# Minibinder variants against an Enterobacterales DUF4128 protein

The starting design was an 84-residue minibinder that laid its first two helices against a mostly helical site on a DUF4128 domain-containing protein from Enterobacterales. All structures and binding outcomes here were computed rather than measured.

Target sequence: MIPDITTALEAMLGLWADSEGVPVAWDNIQFDPPGDGLYLISHDMPAQPYSIDMAGGCRVYPGVYQVTVVAPAGGGKSQARALARLVAGLFPENQEIPGDGFTAWVTSPPAIFSGIPDGVSYSIPVSINYRADISA

Starting binder: RSKPELVIEARELMRYLLNKQGPNPSAESIARFWLNMNQAFFPEVDFDYEDYLRDAREMVAKGLSVEEILEVLVKGFEEEVNRQ

The predicted pose of the binder on its target:
């Protein structure tokens, strides 16, 4: 069984983001950024799975979930930094991420990186390390 | 982030998000927002939604403006920061 960890991660982010009125650009879905507001970019980066034991009784599905906070250039840096903390706070170390037939969890404290200006926006990447252990 | 910087950043985000709910947010909306902010910044603390809802209902009944509601929420957030 291959766990659909991406769907579980995006369900957690999406439910929270909808409740706060924050738009999310989902991977491979057309998105019109707000002209004067904050938004998030969701990008899951699954890593190579591996086996813990030689009998194949447990497989690990690790990865990095990156949520990028985007603010318009020329303003909103403080709002973006606080929102990045809010996003990181959804996924604290040991946070369980329930999925269909599995539970993943956050394996380390989320990393909030330095903001990146690109001329029209200011972006703060938040990286979340996760894994799921699946019994064979 | 230092404690004073964290409060400043949270105030700016709270103002942004609370204003997106419109000029007359419901008590339930305020309480949910308040809980979400505190749970995200202080995940080890066991916050009680019913306490937030009771306080939110009082604020709505008193007719507090969004800015007055914001100041209550920011003050509570600052107290929690200083408790950490």
């Amino acid at each position: 069984m291959i766990p659909d960890i991406t769907t579980a991660l995006e369900a957690m982010l999406g439910l929270w983001a909808d409740s706060e009125g924050v738009p999310v650009a989902w991977d491979n879905i057309q998105f019109d950024p707000p002209g004067d507001g904050l938004y998030l970019i969701s990008h899951d980066m699954p890593a190579q799975p591996y086996s813990i034991d030689m009998a194949g009784g447990c497989r690990v599905y690790p990865g990095v979930y990156q949520v990028t906070v985007v603010a318009p250039a020329g303003g909103g840096k403080s709002q973006a930094r606080a929102l990045a903390r809010l996003v990181a706070g959804l996924f604290p170390e040991n946070q369980e991420i329930p999925g269909d037939g599995f539970t993943a969890w956050v394996t380390s404290p989320p990393a909030i990186f330095s903001g990146i200006p690109d001329g029209v926006s200011y972006s703060i990447p938040v990286s979340i390390n996760y894994r799921a252990d699946i019994s064979a | 982030r230092s404690k004073p910087e964290l409060v400043i950043e949270a105030r700016e985000l709270m103002r942004y998000l609370l204003n997106k709910q419109g000029p007359n947010p419901s008590a339930e909306s305020i309480a949910r927002f308040w809980l979400n902010m505190n749970q995200a910044f202080f995940p080890e603390v066991d916050f009680d939604y019913e306490d937030y809802l009771r306080d939110a209902r009082e604020m709505v009944a008193k007719g507090l403006s969004v800015e007055e509601i914001l100041e209550v929420l920011v003050k509570g957030f600052e107290e929690e920061v200083n408790r950490q």

On binder helix 1, Glu9 formed a salt bridge with target Arg81, Leu13 lay against target Ala82, Leu83 and Leu86, and Tyr16 hydrogen-bonded to the backbone of target Leu38. On helix 2, Asn36 hydrogen-bonded to target Ser19 and Glu20, while Met37, Ala40 and Phe41 gathered around target Leu86. Each variant was made from and compared with the reference, meaning the best design up to that point.

## E9V/F41Y

The predicted effect of E9V/F41Y was weaker binding. Valine could not keep Glu9's salt bridge to target Arg81, and tyrosine added a hydroxyl to a ring that had rested on target Ala82, Arg85 and Leu86. The variant could not be placed reliably, and the two effects were not separable.

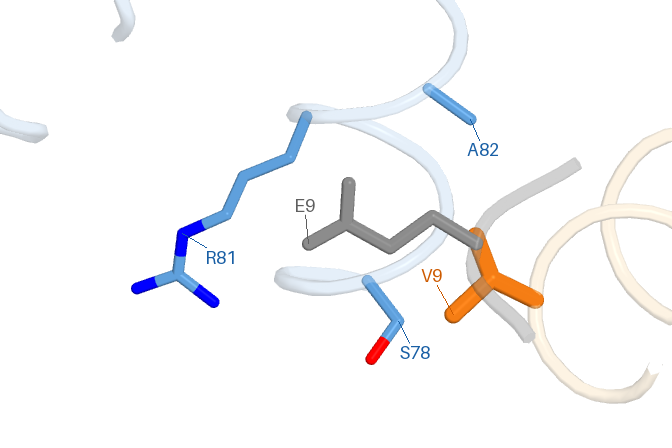
E9V beside target Ser78, Arg81 and Ala82, with the old side chain gray, the new one orange and target residues blue. These views use one predicted model apiece and draw its polar contacts as dashes; the description keeps to bonds found in a majority of the models.

## N36I

After N36I, the binder showed a predicted loss in affinity. No dependable pose emerged, but isoleucine cannot supply Asn36's hydrogen bonds to target Ser19 and Glu20, suggesting that this patch needed a polar partner.

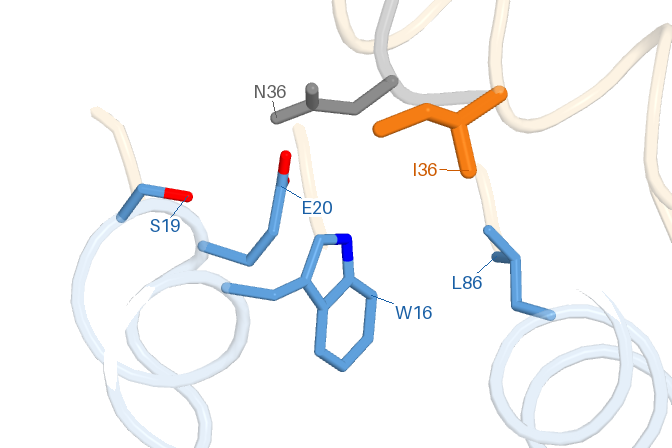
N36I with target Trp16, Ser19, Glu20 and Leu86.

## L13I

The L13I variant was expected to bind about as well as the reference, and was not kept. Isoleucine retained target Ala82 and Leu83 and exchanged Leu86 for Gln79, while binder Glu9 stopped packing against target Arg81. A hydrophobic side chain of equal size apparently sufficed.

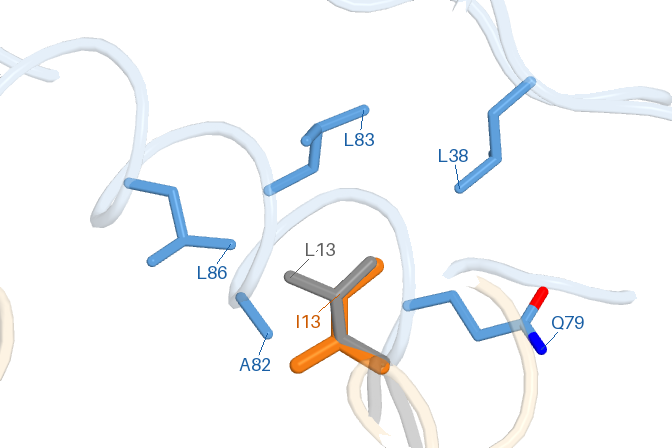
L13I with target Gln79, Ala82, Leu83 and Leu86.

## L13W/F33K/M37H

In the L13W/F33K/M37H variant, modelled recognition of the target was poorer. Leu13 and Met37 had both touched target Leu86, and Phe33 had grazed target Glu20. Bulky tryptophan or the more polar lysine and histidine may have disturbed the packing, but the new arrangement was uncertain.

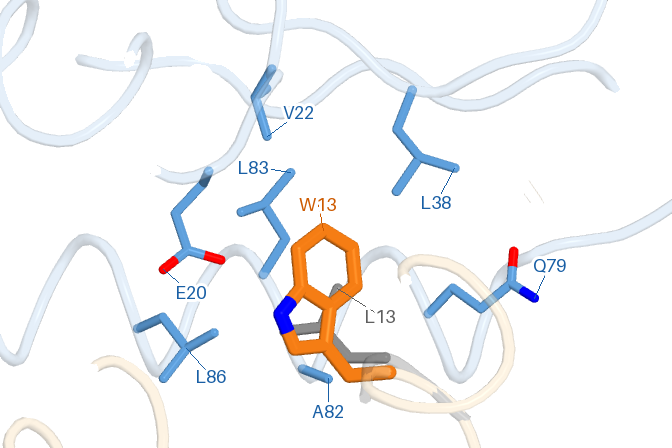
L13W with target Leu38, Ala82, Leu83 and Leu86.

## R32L

With R32L, predicted binding deteriorated. Binder Arg32 had only brushed target Ser19, and the variant had no reliable pose, so the contacts did not explain the loss.

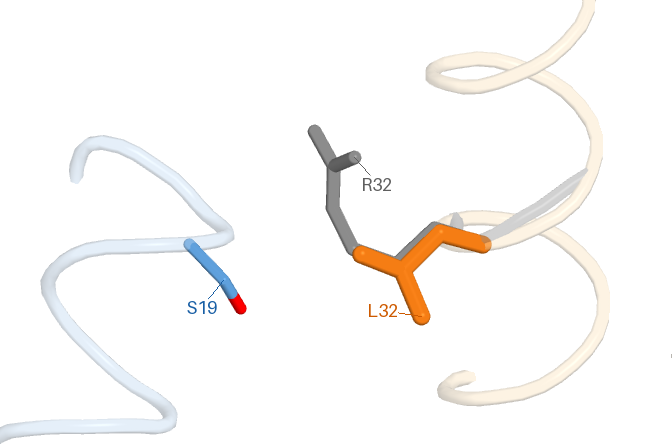
R32L near target Ser19, with the variant overlaid on the reference pose.

## R32T

Once R32T was made, the computed interaction was undermined. Placement was again uncertain. Since small, polar threonine and hydrophobic leucine both fell short, arginine's reach or charge may have mattered.

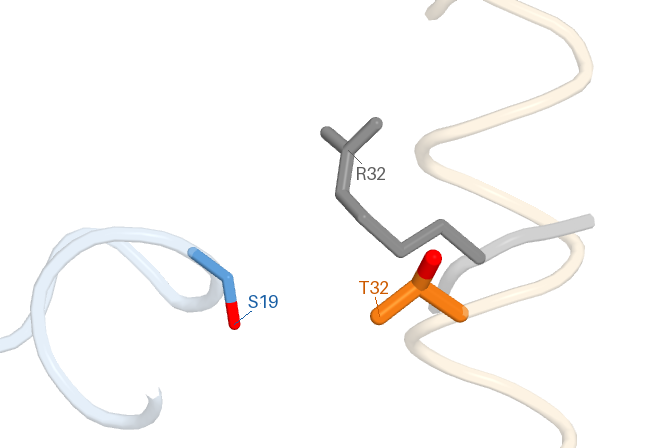
R32T near target Ser19.

## F33K

F33K was predicted to weaken binding. Phe33's marginal contact with target Glu20 explained little, and the variant's position was unresolved. Lysine might have paired with that glutamate, but losing a hydrophobic side chain perhaps cost more.

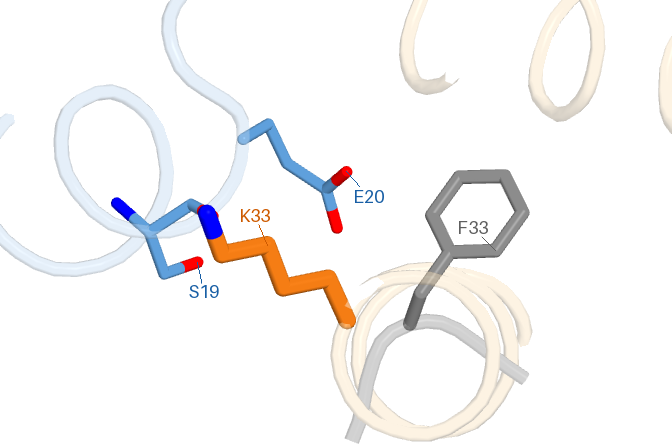
F33K near target Ser19 and Glu20, with the variant overlaid on the reference pose.

## L13M/R57E

L13M/R57E brought a loss in computed affinity. Flexible methionine replaced the leucine facing target Ala82, Leu83 and Leu86, while the charge reversal fell on binder helix 3, at a position without persistent target contact. With no trustworthy pose, this variant alone could not assign the loss.

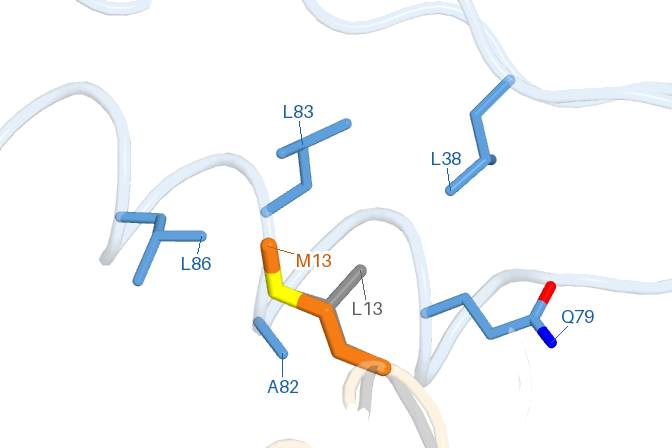
L13M near target Ala82, Leu83 and Leu86, with the variant overlaid on the reference pose.

## E9Y

The E9Y variant was expected to bind less avidly than the reference. Glu9 had fitted against target Ser78 and Arg81. Tyrosine's contacts could not be established, but a neutral ring would forfeit the salt bridge, a plausible cause.

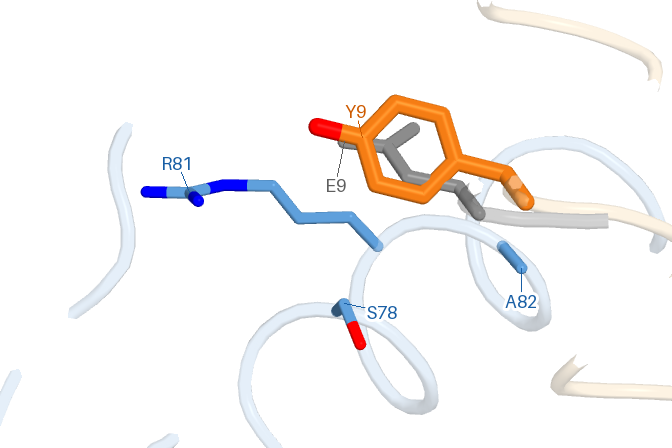
E9Y with target Ser78, Arg81 and Ala82.

## R1S

In the R1S variant, predicted recognition of the target was better. Arg1, in the binder's N-terminal loop, had held a positive charge close to target Arg81. Small, neutral serine only grazed that residue and probably relieved the repulsion. This variant became the reference.

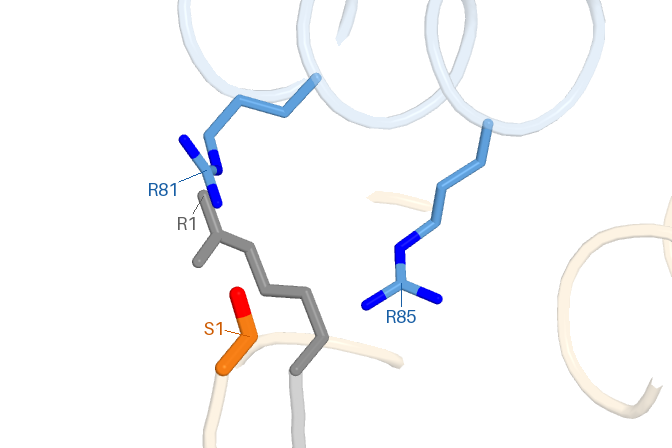
R1S with target Arg81 and Arg85.

## L13V/Y16K/R32H

With L13V/Y16K/R32H, modelled binding deteriorated sharply. The edits shortened Leu13, removed the ring lying against target Gly37, Leu38 and Gln79, and replaced the arginine near target Ser19. Any could have contributed, and no clear binding geometry remained.

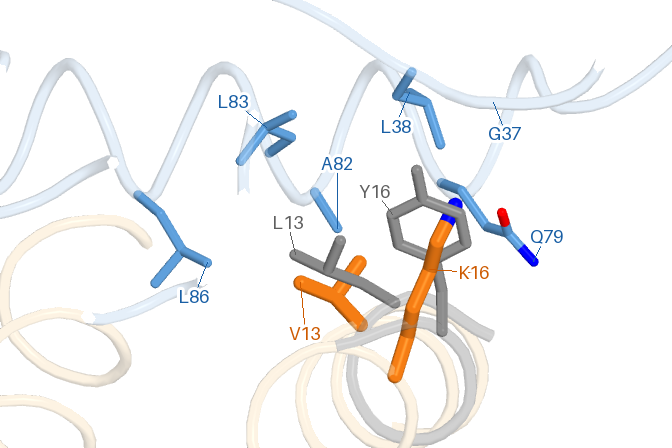
L13V/Y16K with target Gly37, Leu38, Gln79, Ala82, Leu83 and Leu86.

## L13M

Once L13M was made alone, the predicted interaction was severely undermined. The variant could not be positioned with confidence. Methionine is hydrophobic but longer than leucine and unbranched, so the patch at target Ala82, Leu83 and Leu86 seemed to select for shape too.

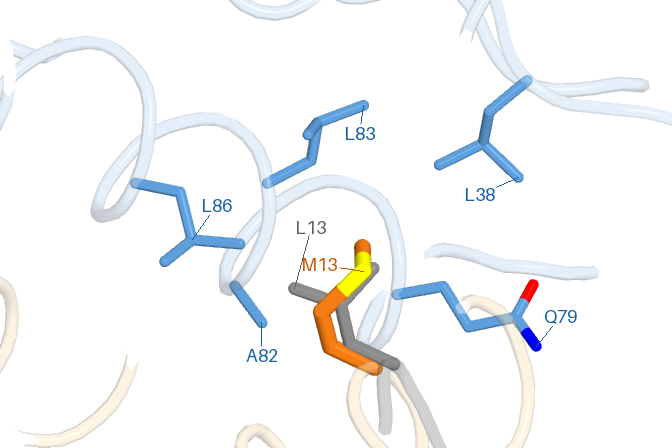
L13M with target Gln79, Ala82, Leu83 and Leu86.

## E9I

The computed effect of E9I was much weaker binding. Like valine and tyrosine before it, isoleucine removed the negative charge facing target Arg81 and left the pose uncertain, again pointing to the salt bridge.

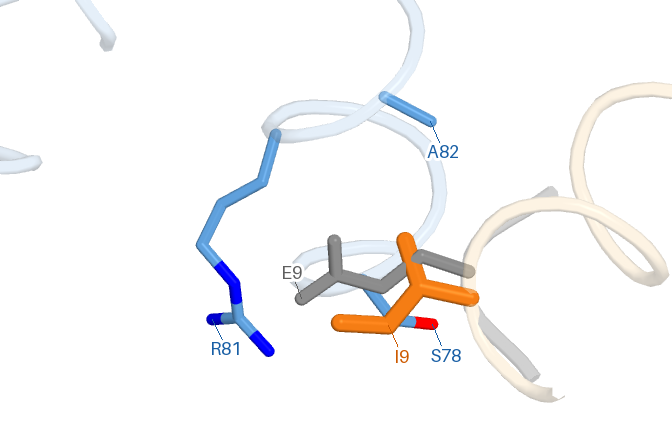
E9I with target Ser78, Arg81 and Ala82.

## L13V

After L13V, the binder showed lower predicted affinity than the reference. Valine still met target Ala82 and Leu83 but no longer reached Leu86. Unlike isoleucine, it gained nothing in exchange and was probably too small.

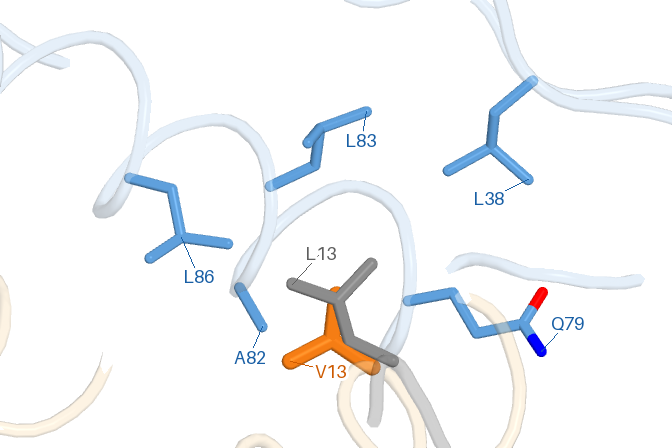
L13V with target Ala82, Leu83 and Leu86.

## E9P/E12D

The E9P/E12D variant was expected to bind far less avidly. Proline removed the charge opposite target Arg81 and may have distorted helix 1. Aspartate shortened residue 12, which in the reference made a backbone hydrogen bond with target Gln79. The model was too uncertain to distinguish these effects.

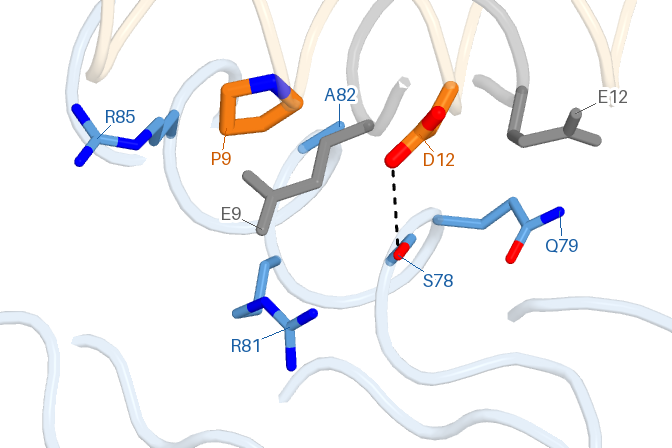
E9P/E12D with target Ser78, Gln79, Arg81 and Arg85.

## L17A/F41Y

In the L17A/F41Y variant, computed recognition was far better, and it became the reference. Alanine gave up Leu17's faint contacts with target Glu20, Val22 and Leu86, while Tyr41 lay against target Ala82 and Arg85 as Phe41 had. Elsewhere, binder Arg32 gained a salt bridge with target Glu20 and a hydrogen bond to the backbone of target Ser19, and binder Lys20 left target Gly21.

The new Arg32 bonds may explain the gain, although neither edit was tested alone. The result also suggested that valine had been the liability in E9V/F41Y.

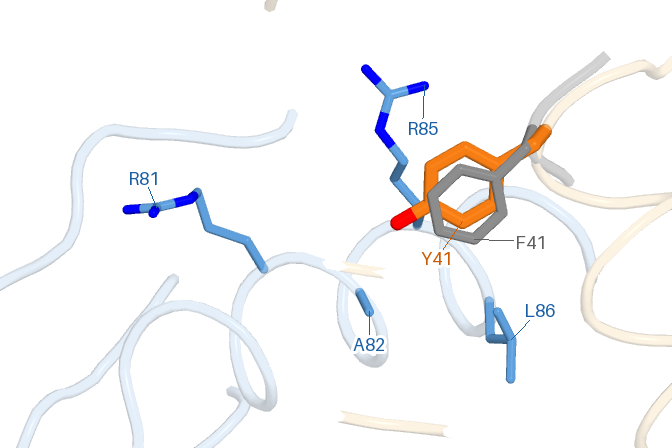
F41Y with target Arg81, Ala82, Arg85 and Leu86.

## A17L/F33I/N36R

With A17L/F33I/N36R, predicted binding improved, and all three edits were carried forward. In the reference, Asn36 had hydrogen-bonded to target Glu20. Arg36 formed a salt bridge with it, hydrogen-bonded to target Ser19 and lay against target Trp16, a combination suited to a long side chain with a charged tip. The restored Leu17 also met target Glu20, which Ile33 only skimmed.

Binder Ser1 gained a hydrogen bond to target Arg81, Glu12 a backbone hydrogen bond with target Gln79, and Lys20 contact with target Gly21, while Glu9 lost a salt bridge to target Arg85. Arg36 offered a plausible explanation, but its contribution was not isolated.

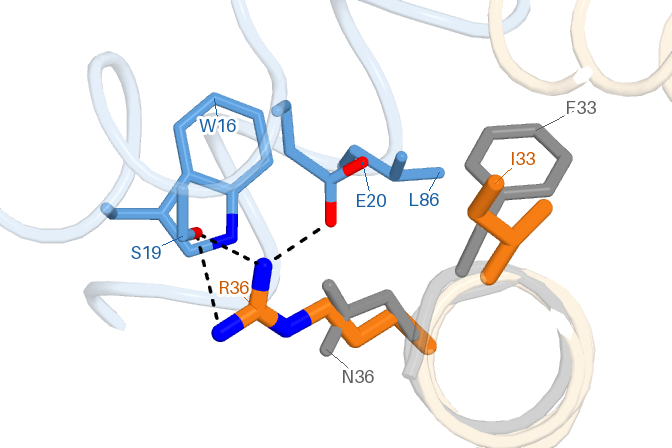
F33I/N36R with target Trp16, Ser19, Glu20 and Leu86.

## L13I/Y16L

Once L13I/Y16L was made, the modelled interaction was greatly weakened. Ile13 touched only target Ala82, and Leu16 only target Leu38, without tyrosine's hydrogen bond. Binder Ser1, Glu12 and Leu17 also lost contacts. New bonds from binder Lys20 to target Asp36 and binder Gln21 to target Ser19 evidently did not compensate. Suspicion fell on Y16L because L13I alone had been tolerated, though in an earlier reference.

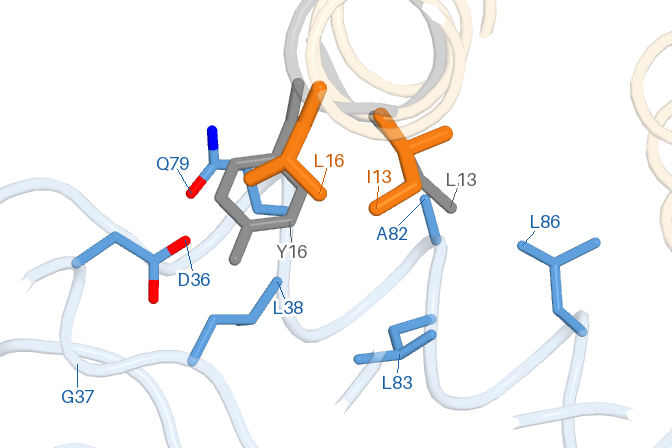
L13I/Y16L with target Asp36, Gly37, Leu38, Gln79 and Ala82.

## E12V/R32K

The expected effect of E12V/R32K was far weaker binding. Val12 rested against target Ser78 and Gln79 but lacked the backbone hydrogen bond. Lys32 kept none of arginine's contacts with target Ser19 and Glu20, suggesting that charge alone could not replace the longer side chain and its guanidinium group. Either edit could have driven the loss.

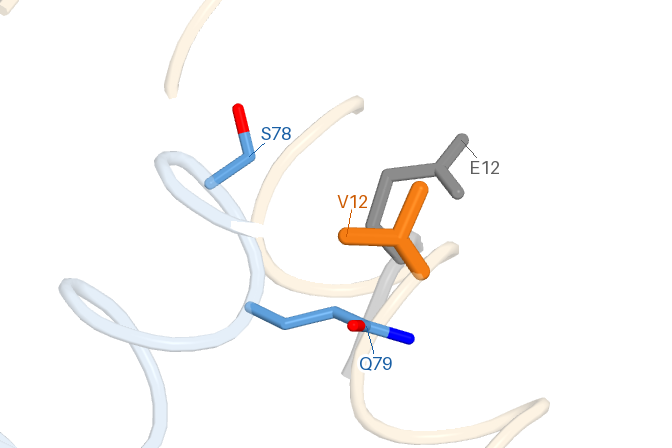
E12V with target Ser78 and Gln79.

## The final design and what the target wants

The best design was the A17L/F33I/N36R variant. It differed from the start by R1S/F33I/N36R/F41Y and was predicted to bind far better.

Final binder: SSKPELVIEARELMRYLLNKQGPNPSAESIARIWLRMNQAYFPEVDFDYEDYLRDAREMVAKGLSVEEILEVLVKGFEEEVNRQ

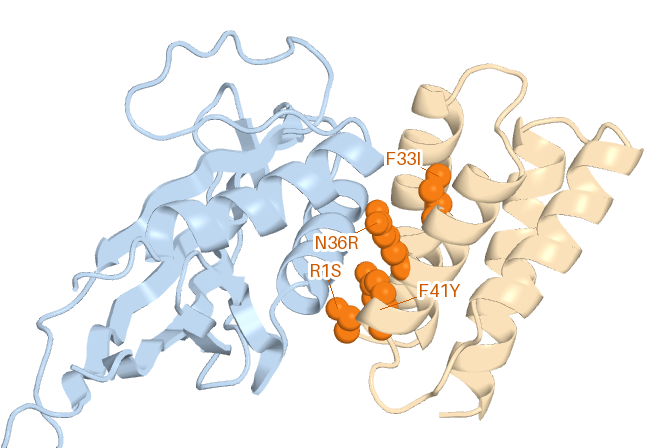
The final complex, with the target pale blue, the binder pale orange and side chains that differ from the start as orange spheres.

On binder helix 1, the predictions favored glutamate at position 9 opposite target Arg81, a branched, leucine-sized side chain at 13 for target Ala82, Leu83 and Leu86, and tyrosine at 16 for the loop around target Leu38. On helix 2, they favored arginines at 32 and 36 for target Ser19 and Glu20, a hydrophobic residue at 33, and Met37, Ala40 and Tyr41 across target Ala82, Arg85 and Leu86. Support for binder Glu12, Tyr16, Arg36, Met37 and Tyr41 came from contacts and combined edits only, and Ala40 was never varied.

The predictions disfavored a positively charged side chain at binder position 1, uncharged replacements at 9, methionine or valine at 13, replacing Arg32, lysine at 33 and isoleucine at 36.